# Editing a minibinder against ribose 5-phosphate isomerase B

The target, ribose 5-phosphate isomerase B: MKLVISADHAGFPLKEDVRAYLTKAGHEIVDLGAFNGNNPDDYPDFAELVGNAINEGVAKRGILICGSGVGVCVAANKIPGIRAGMCHDTYSAHQGVEHDDMNVVVLGARIIGAALAYEVVDAFIGAKFQATEERFKRRFNKVMAIEAKYRCGDGSTSKA

The starting binder, 82 residues long: MKVLKFSFEYEKEKDIAELELFGEYKSGRKIRLSIYEKGAIFAELMRDILKELTEDGVKRVLKKLGEHSDIYEQVMAAIASS

Folding the sequences together gives this model.
């Protein structure tokens, strides 16, 4: 599978491990940085790189890694078309895709070690959205409707 | 996309190619592309990647691939089929 991956300085070591693991497994990996772990940086920049790459059609799914994963997951979800989930277990990783069409998995390098991270990303990559299930399709459409309703640049959505 | 640097290895006995390529778009966006694939799949991916490179990048990559006749021929065949 073609995938985009990015991390801030805190996530950089785990990003390098995950990138190498997935490359050896036969995935095409587009790494958007950071490209070293020594320089201070800001996690929202990397969330934006991954989100834009997915929206531009570079890849269908992405992996974001930072210290805890919380902030980068929040930032990623601000980008229209991105459905990010922070997953440190295999069930969340595949269920998020299967039920909710999650397209970005988020990892915290301070939370998860490399061995479990490999299992989590494999579960994420191996899963498919169950689009033929009416309840998942209906719920997905409701999630997208929320995003469209509150989009800042349109101005046509009613205020909550 | 201009090629900043790259490395290429080919395991002839297993027909496996490995590419790591650092690139920069005109916008200033930098990427690292990593591929480890069987020759036929690698050739198809390379065909598409080469379309995105500058003329200098294409020449440099093809020169390196040309050191390995088996994979080079697979890549050239994929290009010709597009």
């Amino acid at each position: 599978m073609k995938l985009v991956i990015s991390a801030d300085h805190a996530g950089f070591p785990l990003k390098e491990d995950v990138r190498a693991y997935l490359t050896k497994a036969g995935h095409e990996i587009v790494d958007l940085g950071a490209f070293n772990g020594n320089n201070p940086d800001d996690y929202p920049d990397f969330a934006e790189l991954v989100g834009n790459a997915i929206n531009e059609g570079v890849a269908k799914r992405g992996i974001l890694i930072c210290g805890s994963g919380v902030g980068v997951c929040v930032a990623a979800n601000k980008i229209p078309g991105i459905r990010a989930g922070m997953c440190h277990d295999t069930y969340s990783a595949h269920q998020g895709v299967e039920h909710d069409d999650m397209n970005v998995v988020v990892l915290g390098a301070r939370i998860i070690g490399a061995a479990l991270a490999y299992e989590v990303v494999d579960a994420f990559i191996g899963a498919k959205f169950q689009a033929t299930e009416e309840r998942f399709k209906r719920r997905f459409n409701k999630v997208m409707a929320i995003e469209a309703k509150y989009r800042c640049g349109d101005g046509s959505t009613s205020k909550a | 996309m201009k090629v900043l640097k790259f490395s290429f290895e080919y395991e002839k006995e297993k027909d496996i190619a490995e590419l790591e390529l650092f690139g920069e778009y005109k916008s200033g966006r930098k990427i690292r592309l990593s591929i480890y694939e069987k020759g036929a799949i690698f050739a198809e991916l390379m065909r598409d990647i080469l379309k995105e490179l500058t003329e200098d990048g294409v020449k440099r990559v093809l020169k390196k691939l040309g050191e390995h006749s088996d994979i080079y021929e697979q890549v050239m065949a994929a290009i010709a089929s597009s």

The site centers on a target strand running through E28, I29, V30 and D31. The binder's third strand pairs with it, making backbone hydrogen bonds from binder R32 to target D31 and from binder S34 to target I29. Binder side chains also reach a target helix carrying K15, E16, R19, T23 and K24, and target loop residues G26, L32 and F35.

All structures and binding effects here are computed, and none has been tested by experiment. Each variant is compared with the template, meaning the best design so far.

1. L33->I/Y36->R. Binder L33 rests against target E28, and binder Y36 against target T23 and K24. Predicted affinity is about the same, so the template stays. The isoleucine only grazes target E28 and I29, while the arginine keeps target T23 but loses K24. Together, these thinner contacts seem to be tolerated.

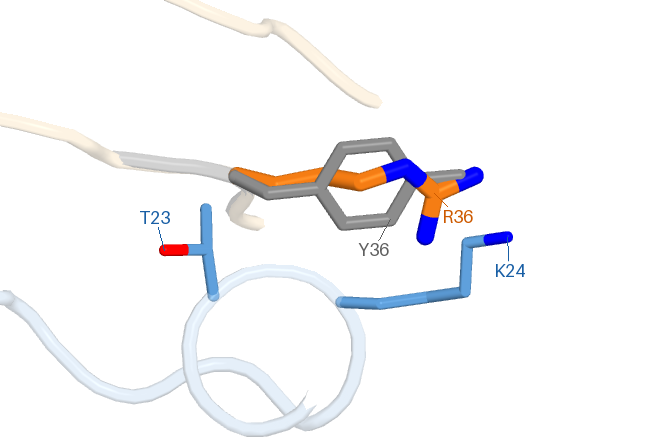
Y36->R beside target T23 and K24, with the old side chain in gray, the new one in orange and target residues in blue. Each close-up shows one of several predicted models, with close polar atoms joined by dashes; the text follows the consensus of the predictions, so the two can differ.

2. K30->I/I31->V. Binder K30 lies against target F35, and binder I31 against target V30 and L32. The variant comes out ahead in the prediction and becomes the template. The new isoleucine keeps target F35, and the valine keeps only target L32. Binder F22 now also meets target F35, while binder L33 shifts from target E28 to V30. A more hydrophobic setting for the target's aromatic ring may explain the gain, though neither edit can be credited alone.

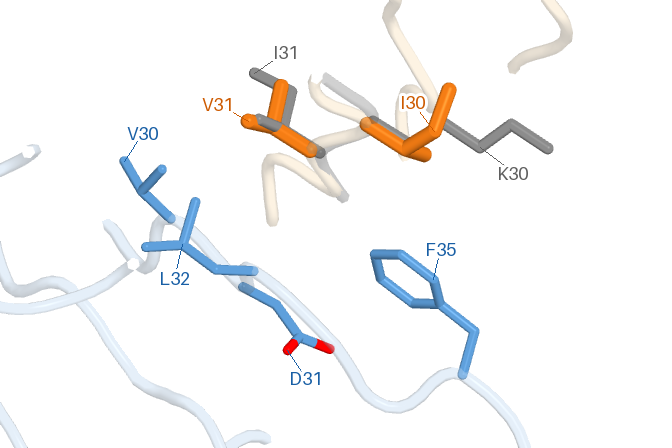
K30->I/I31->V with target V30, D31, L32 and F35.

3. V31->K/S34->I. Binder V31 touches target L32. Binder S34 hydrogen-bonds to target R19, touches T23 and pairs with the I29 backbone. Predicted affinity decreases sharply, and the edits are dropped. The variant has no reliable modeled pose. Plausibly, a charge suits the hydrophobic contact poorly, or isoleucine crowds a spot where serine offers a small hydroxyl.

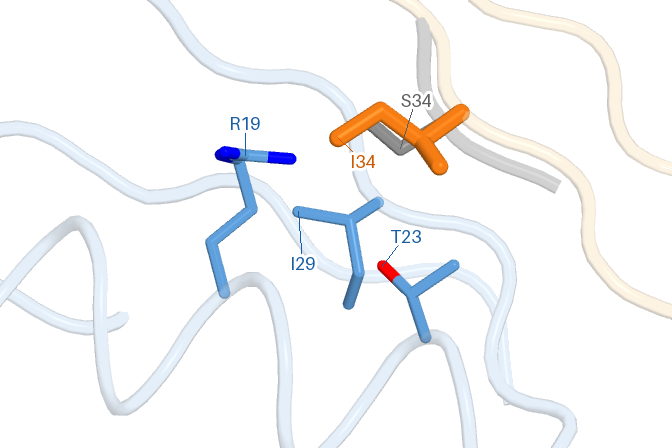
S34->I laid onto the template's pose, near target R19, T23 and I29.

4. Y36->H/E52->D. Binder Y36 contacts target T23 and K24, while E52, in the binder's first helix, has no steady partner on the target. The pair is predicted to impair binding and is not kept. Histidine touches the same residues and aspartate makes no lasting contact, so the contacts leave the loss unexplained.

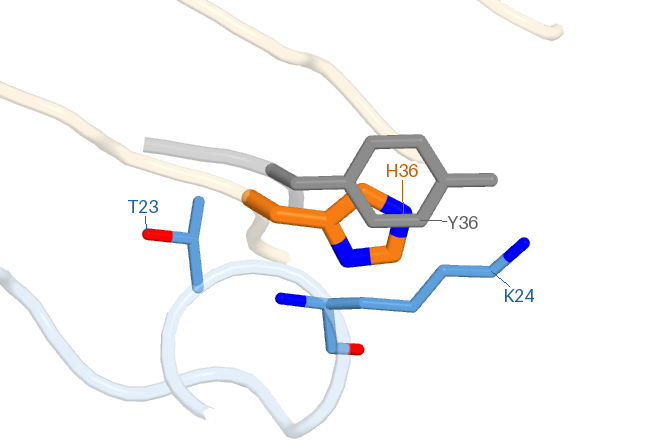
Y36->H next to target T23 and K24.

5. L33->F/E37->I. Binder L33 sits against target V30, and binder E37 against target G26. This variant comes out far behind in the prediction, leaving the template unchanged. Its placement on the target is uncertain. The ring may be too bulky beside the paired strands, or isoleucine may suit the target loop poorly.

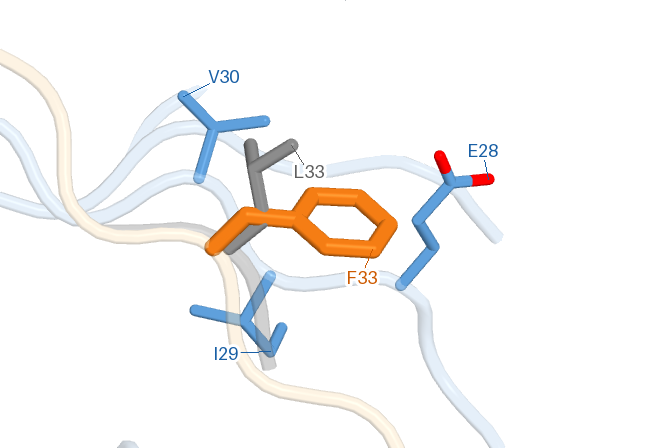
L33->F with target E28, I29 and V30.

6. I30->F/R32->L. Binder I30 touches target F35. Binder R32 forms salt bridges with target E16 and D31, and lies against R19 and near K15 despite their positive charges. Predicted affinity decreases greatly, and neither edit is kept. No dependable complex emerges. Leucine cannot form those salt bridges, which is a likely cost, though the larger side chain at binder position 30 may contribute.

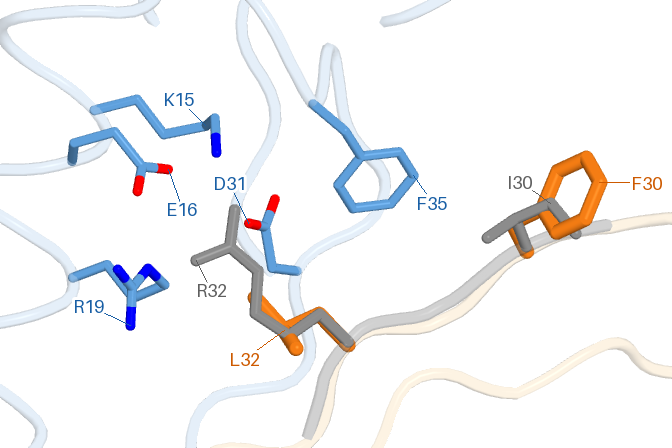
I30->F/R32->L placed on the template's pose, with target K15, E16, R19, D31 and F35.

7. E37->N/L45->Q. Binder E37 touches target G26, and L45, in the binder's first helix, brushes target E28. Predicted affinity increases, and both edits enter the template. Asparagine keeps the contact with target G26 and adds a hydrogen bond to its backbone. Glutamine grazes target G26 and E28, and binder I35 now settles against that glutamate. The new hydrogen bond, or less negative charge near target E28, could help, but the two edits are not tested apart.

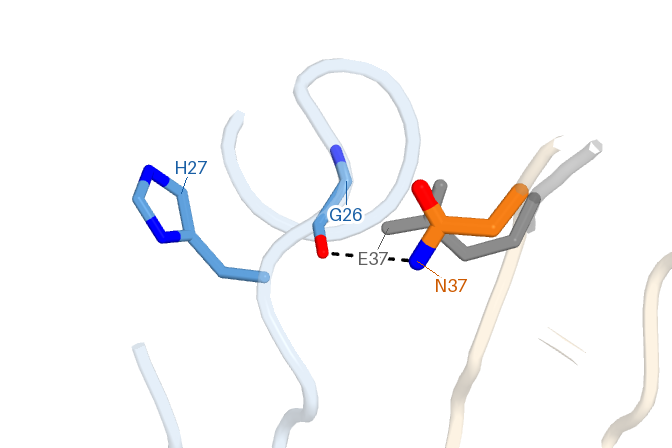
E37->N beside target G26 and H27.

8. Y25->K. Y25, on the binder's second strand, makes no steady contact with the target. The edit is predicted to improve binding and is carried forward. Lysine has no steady target partner either, but binder E18 gains a salt bridge with target K24. The benefit is probably indirect, perhaps through altered charge balance or a small shift of the strand.

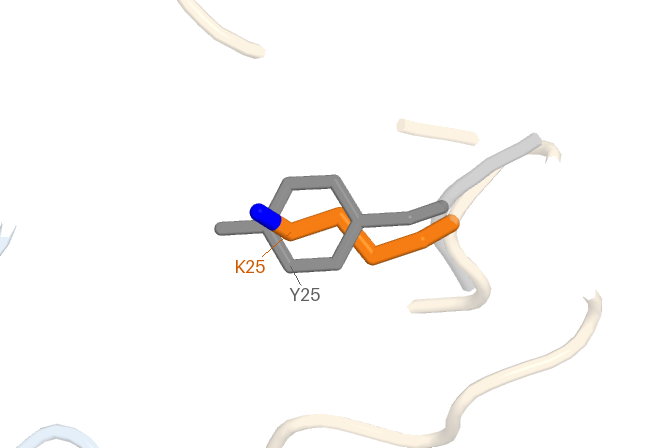
Y25->K, with no target residue close enough to be drawn.

9. R32->K. Binder R32 bridges to target E16 and D31 while lying against R19. The variant falls far behind in the prediction, so arginine stays. No trustworthy pose is found. Since this lone edit preserves the charge, the site seems to need arginine's longer reach or its broad guanidinium group, which can engage both acids.

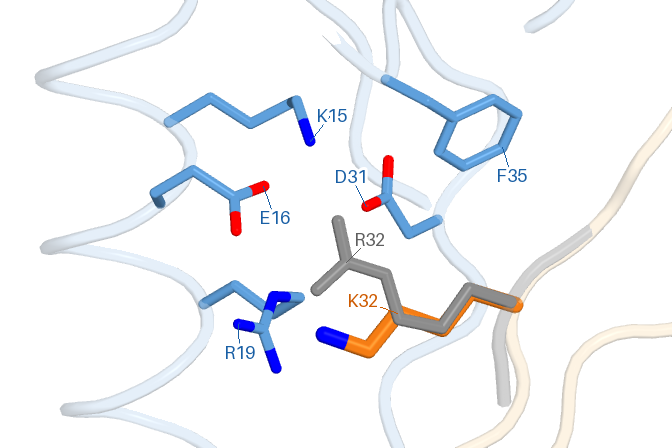
R32->K overlaid on the template's pose, among target K15, E16, R19, D31 and F35.

10. Y36->D/I49->K. Binder Y36 covers target T23 and K24, and I49, in the binder's first helix, only just reaches target E28. The edits are predicted to impair binding severely and are discarded. The binder can no longer be placed with confidence. Aspartate offers much less packing surface than tyrosine, and lysine may disturb the binder's own hydrophobic packing.

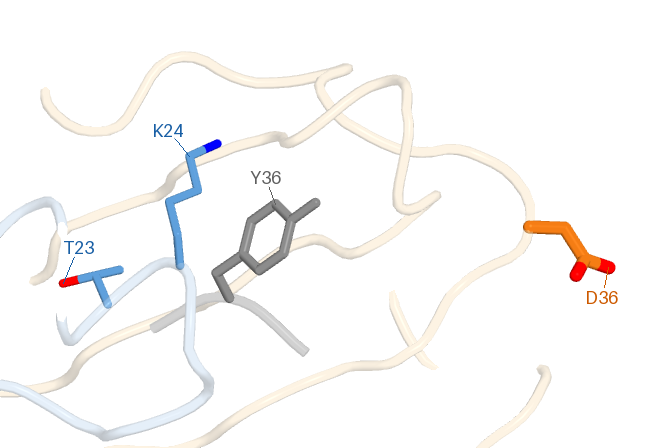
Y36->D laid onto the template's pose, by target T23 and K24.

11. I35->Y/Y36->D. Binder I35 rests on target E28, and binder Y36 on target T23 and K24. Predicted affinity decreases steeply, and the template stands. There is no reliable pose to inspect. Aspartate at binder position 36 is again a suspect, but it comes with another edit both times, and the new tyrosine could crowd the target strand.

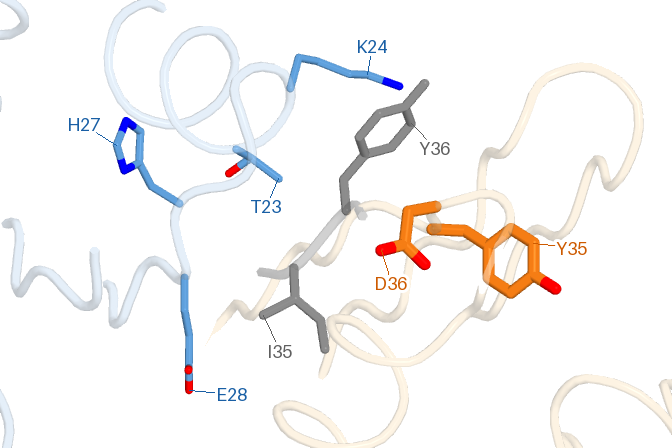
I35->Y/Y36->D on the template's pose, with target T23, K24, H27 and E28.

12. S34->Y/I35->Y. Binder S34 meets target R19, T23 and I29, while binder I35 meets target E28. In the prediction this pair comes out far behind, and it is set aside. The bound arrangement is unresolved. Two large rings may keep the strands from pairing, and serine's hydrogen bond to target R19 is probably lost.

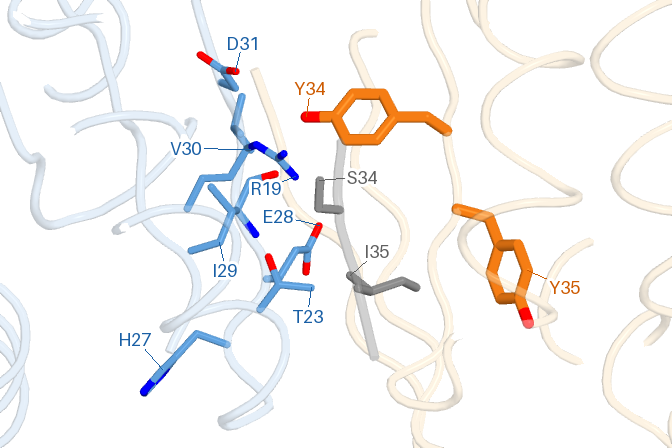
S34->Y/I35->Y on the template's pose, near target R19, T23 and H27 through D31.

13. R29->M. In the template, binder R29 leans on target L49. The edit is predicted to impair binding greatly and is not adopted. No convincing complex is modeled. Methionine should be able to pack against leucine, so that contact does not explain the result. Charge may matter, since this arginine pairs with target E56 in the starting design.

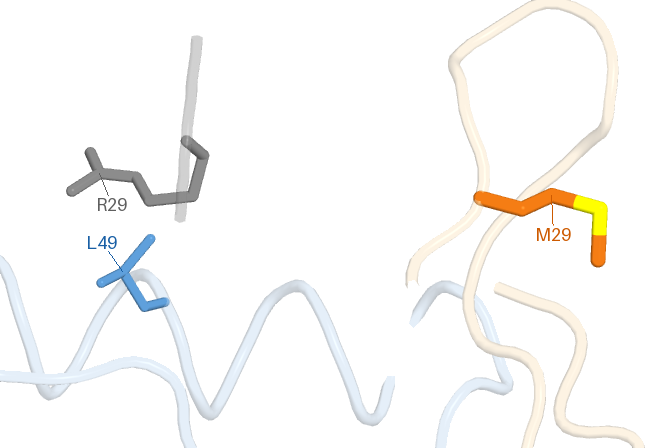
R29->M placed on the template's pose, beside target L49.

14. I49->H. Binder I49 makes only a glancing contact with target E28. Predicted affinity decreases by a wide margin, so isoleucine remains. The pose becomes uncertain, which so faint a contact hardly explains. As with lysine in variant 10, a more polar side chain may unsettle the way the binder's helix supports its strands.

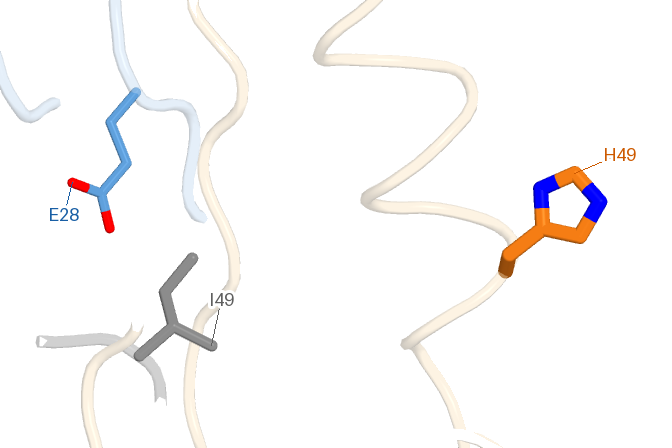
I49->H overlaid on the template's pose, near target E28.

15. R32->Y/L33->I. Binder R32 pairs with target E16 and D31, and binder L33 touches target V30. The variant comes out far behind in the prediction and is dropped. It yields no dependable pose. Losing arginine is the likelier cause, since every variant replacing it fares badly, whereas L33->I is tolerated in variant 1, albeit in another setting.

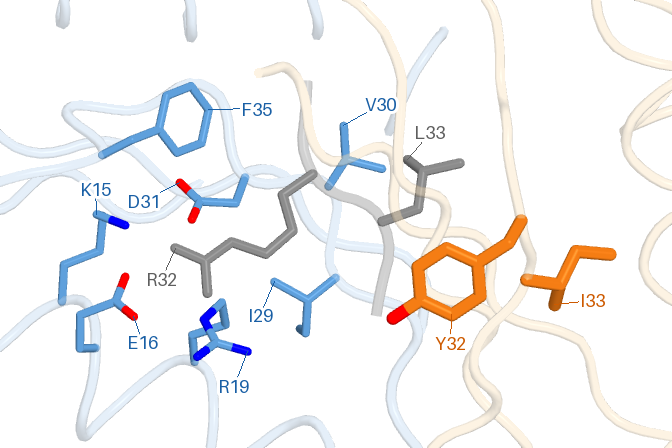
R32->Y/L33->I on the template's pose, with target residues including E16, R19, V30 and D31.

The best design is variant 8, which carries Y25->K/K30->I/I31->V/E37->N/L45->Q and comes out far ahead of the start in the prediction. Its interface is modeled with confidence and also includes a salt bridge from binder E52 to target K2.

Its sequence: MKVLKFSFEYEKEKDIAELELFGEKKSGRIVRLSIYNKGAIFAEQMRDILKELTEDGVKRVLKKLGEHSDIYEQVMAAIASS

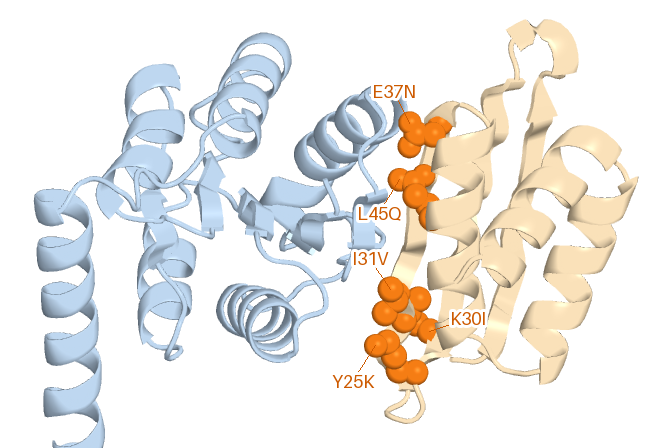
The final complex, with the target in pale blue, the binder in pale orange and side chains that differ from the start as orange spheres.

Against this target, the predictions favor a binder strand that pairs with target I29 and D31 through binder positions 34 and 32. Single edits support arginine at binder positions 32 and 29. Paired edits suggest a small hydrogen-bonding residue at binder position 34, aliphatic side chains at 30, 31, 33 and 35, and asparagine at 37 together with glutamine at 45. Tyrosine suits binder position 36, where arginine also seems tolerated, and lysine is preferred to tyrosine at 25.

The predictions disfavor replacing binder R32, even with lysine, and putting polar residues at binder position 49. With less certainty, because those edits come in pairs, they also disfavor aromatic rings at binder positions 30 and 33 to 35, lysine at 31, and histidine or aspartate at 36.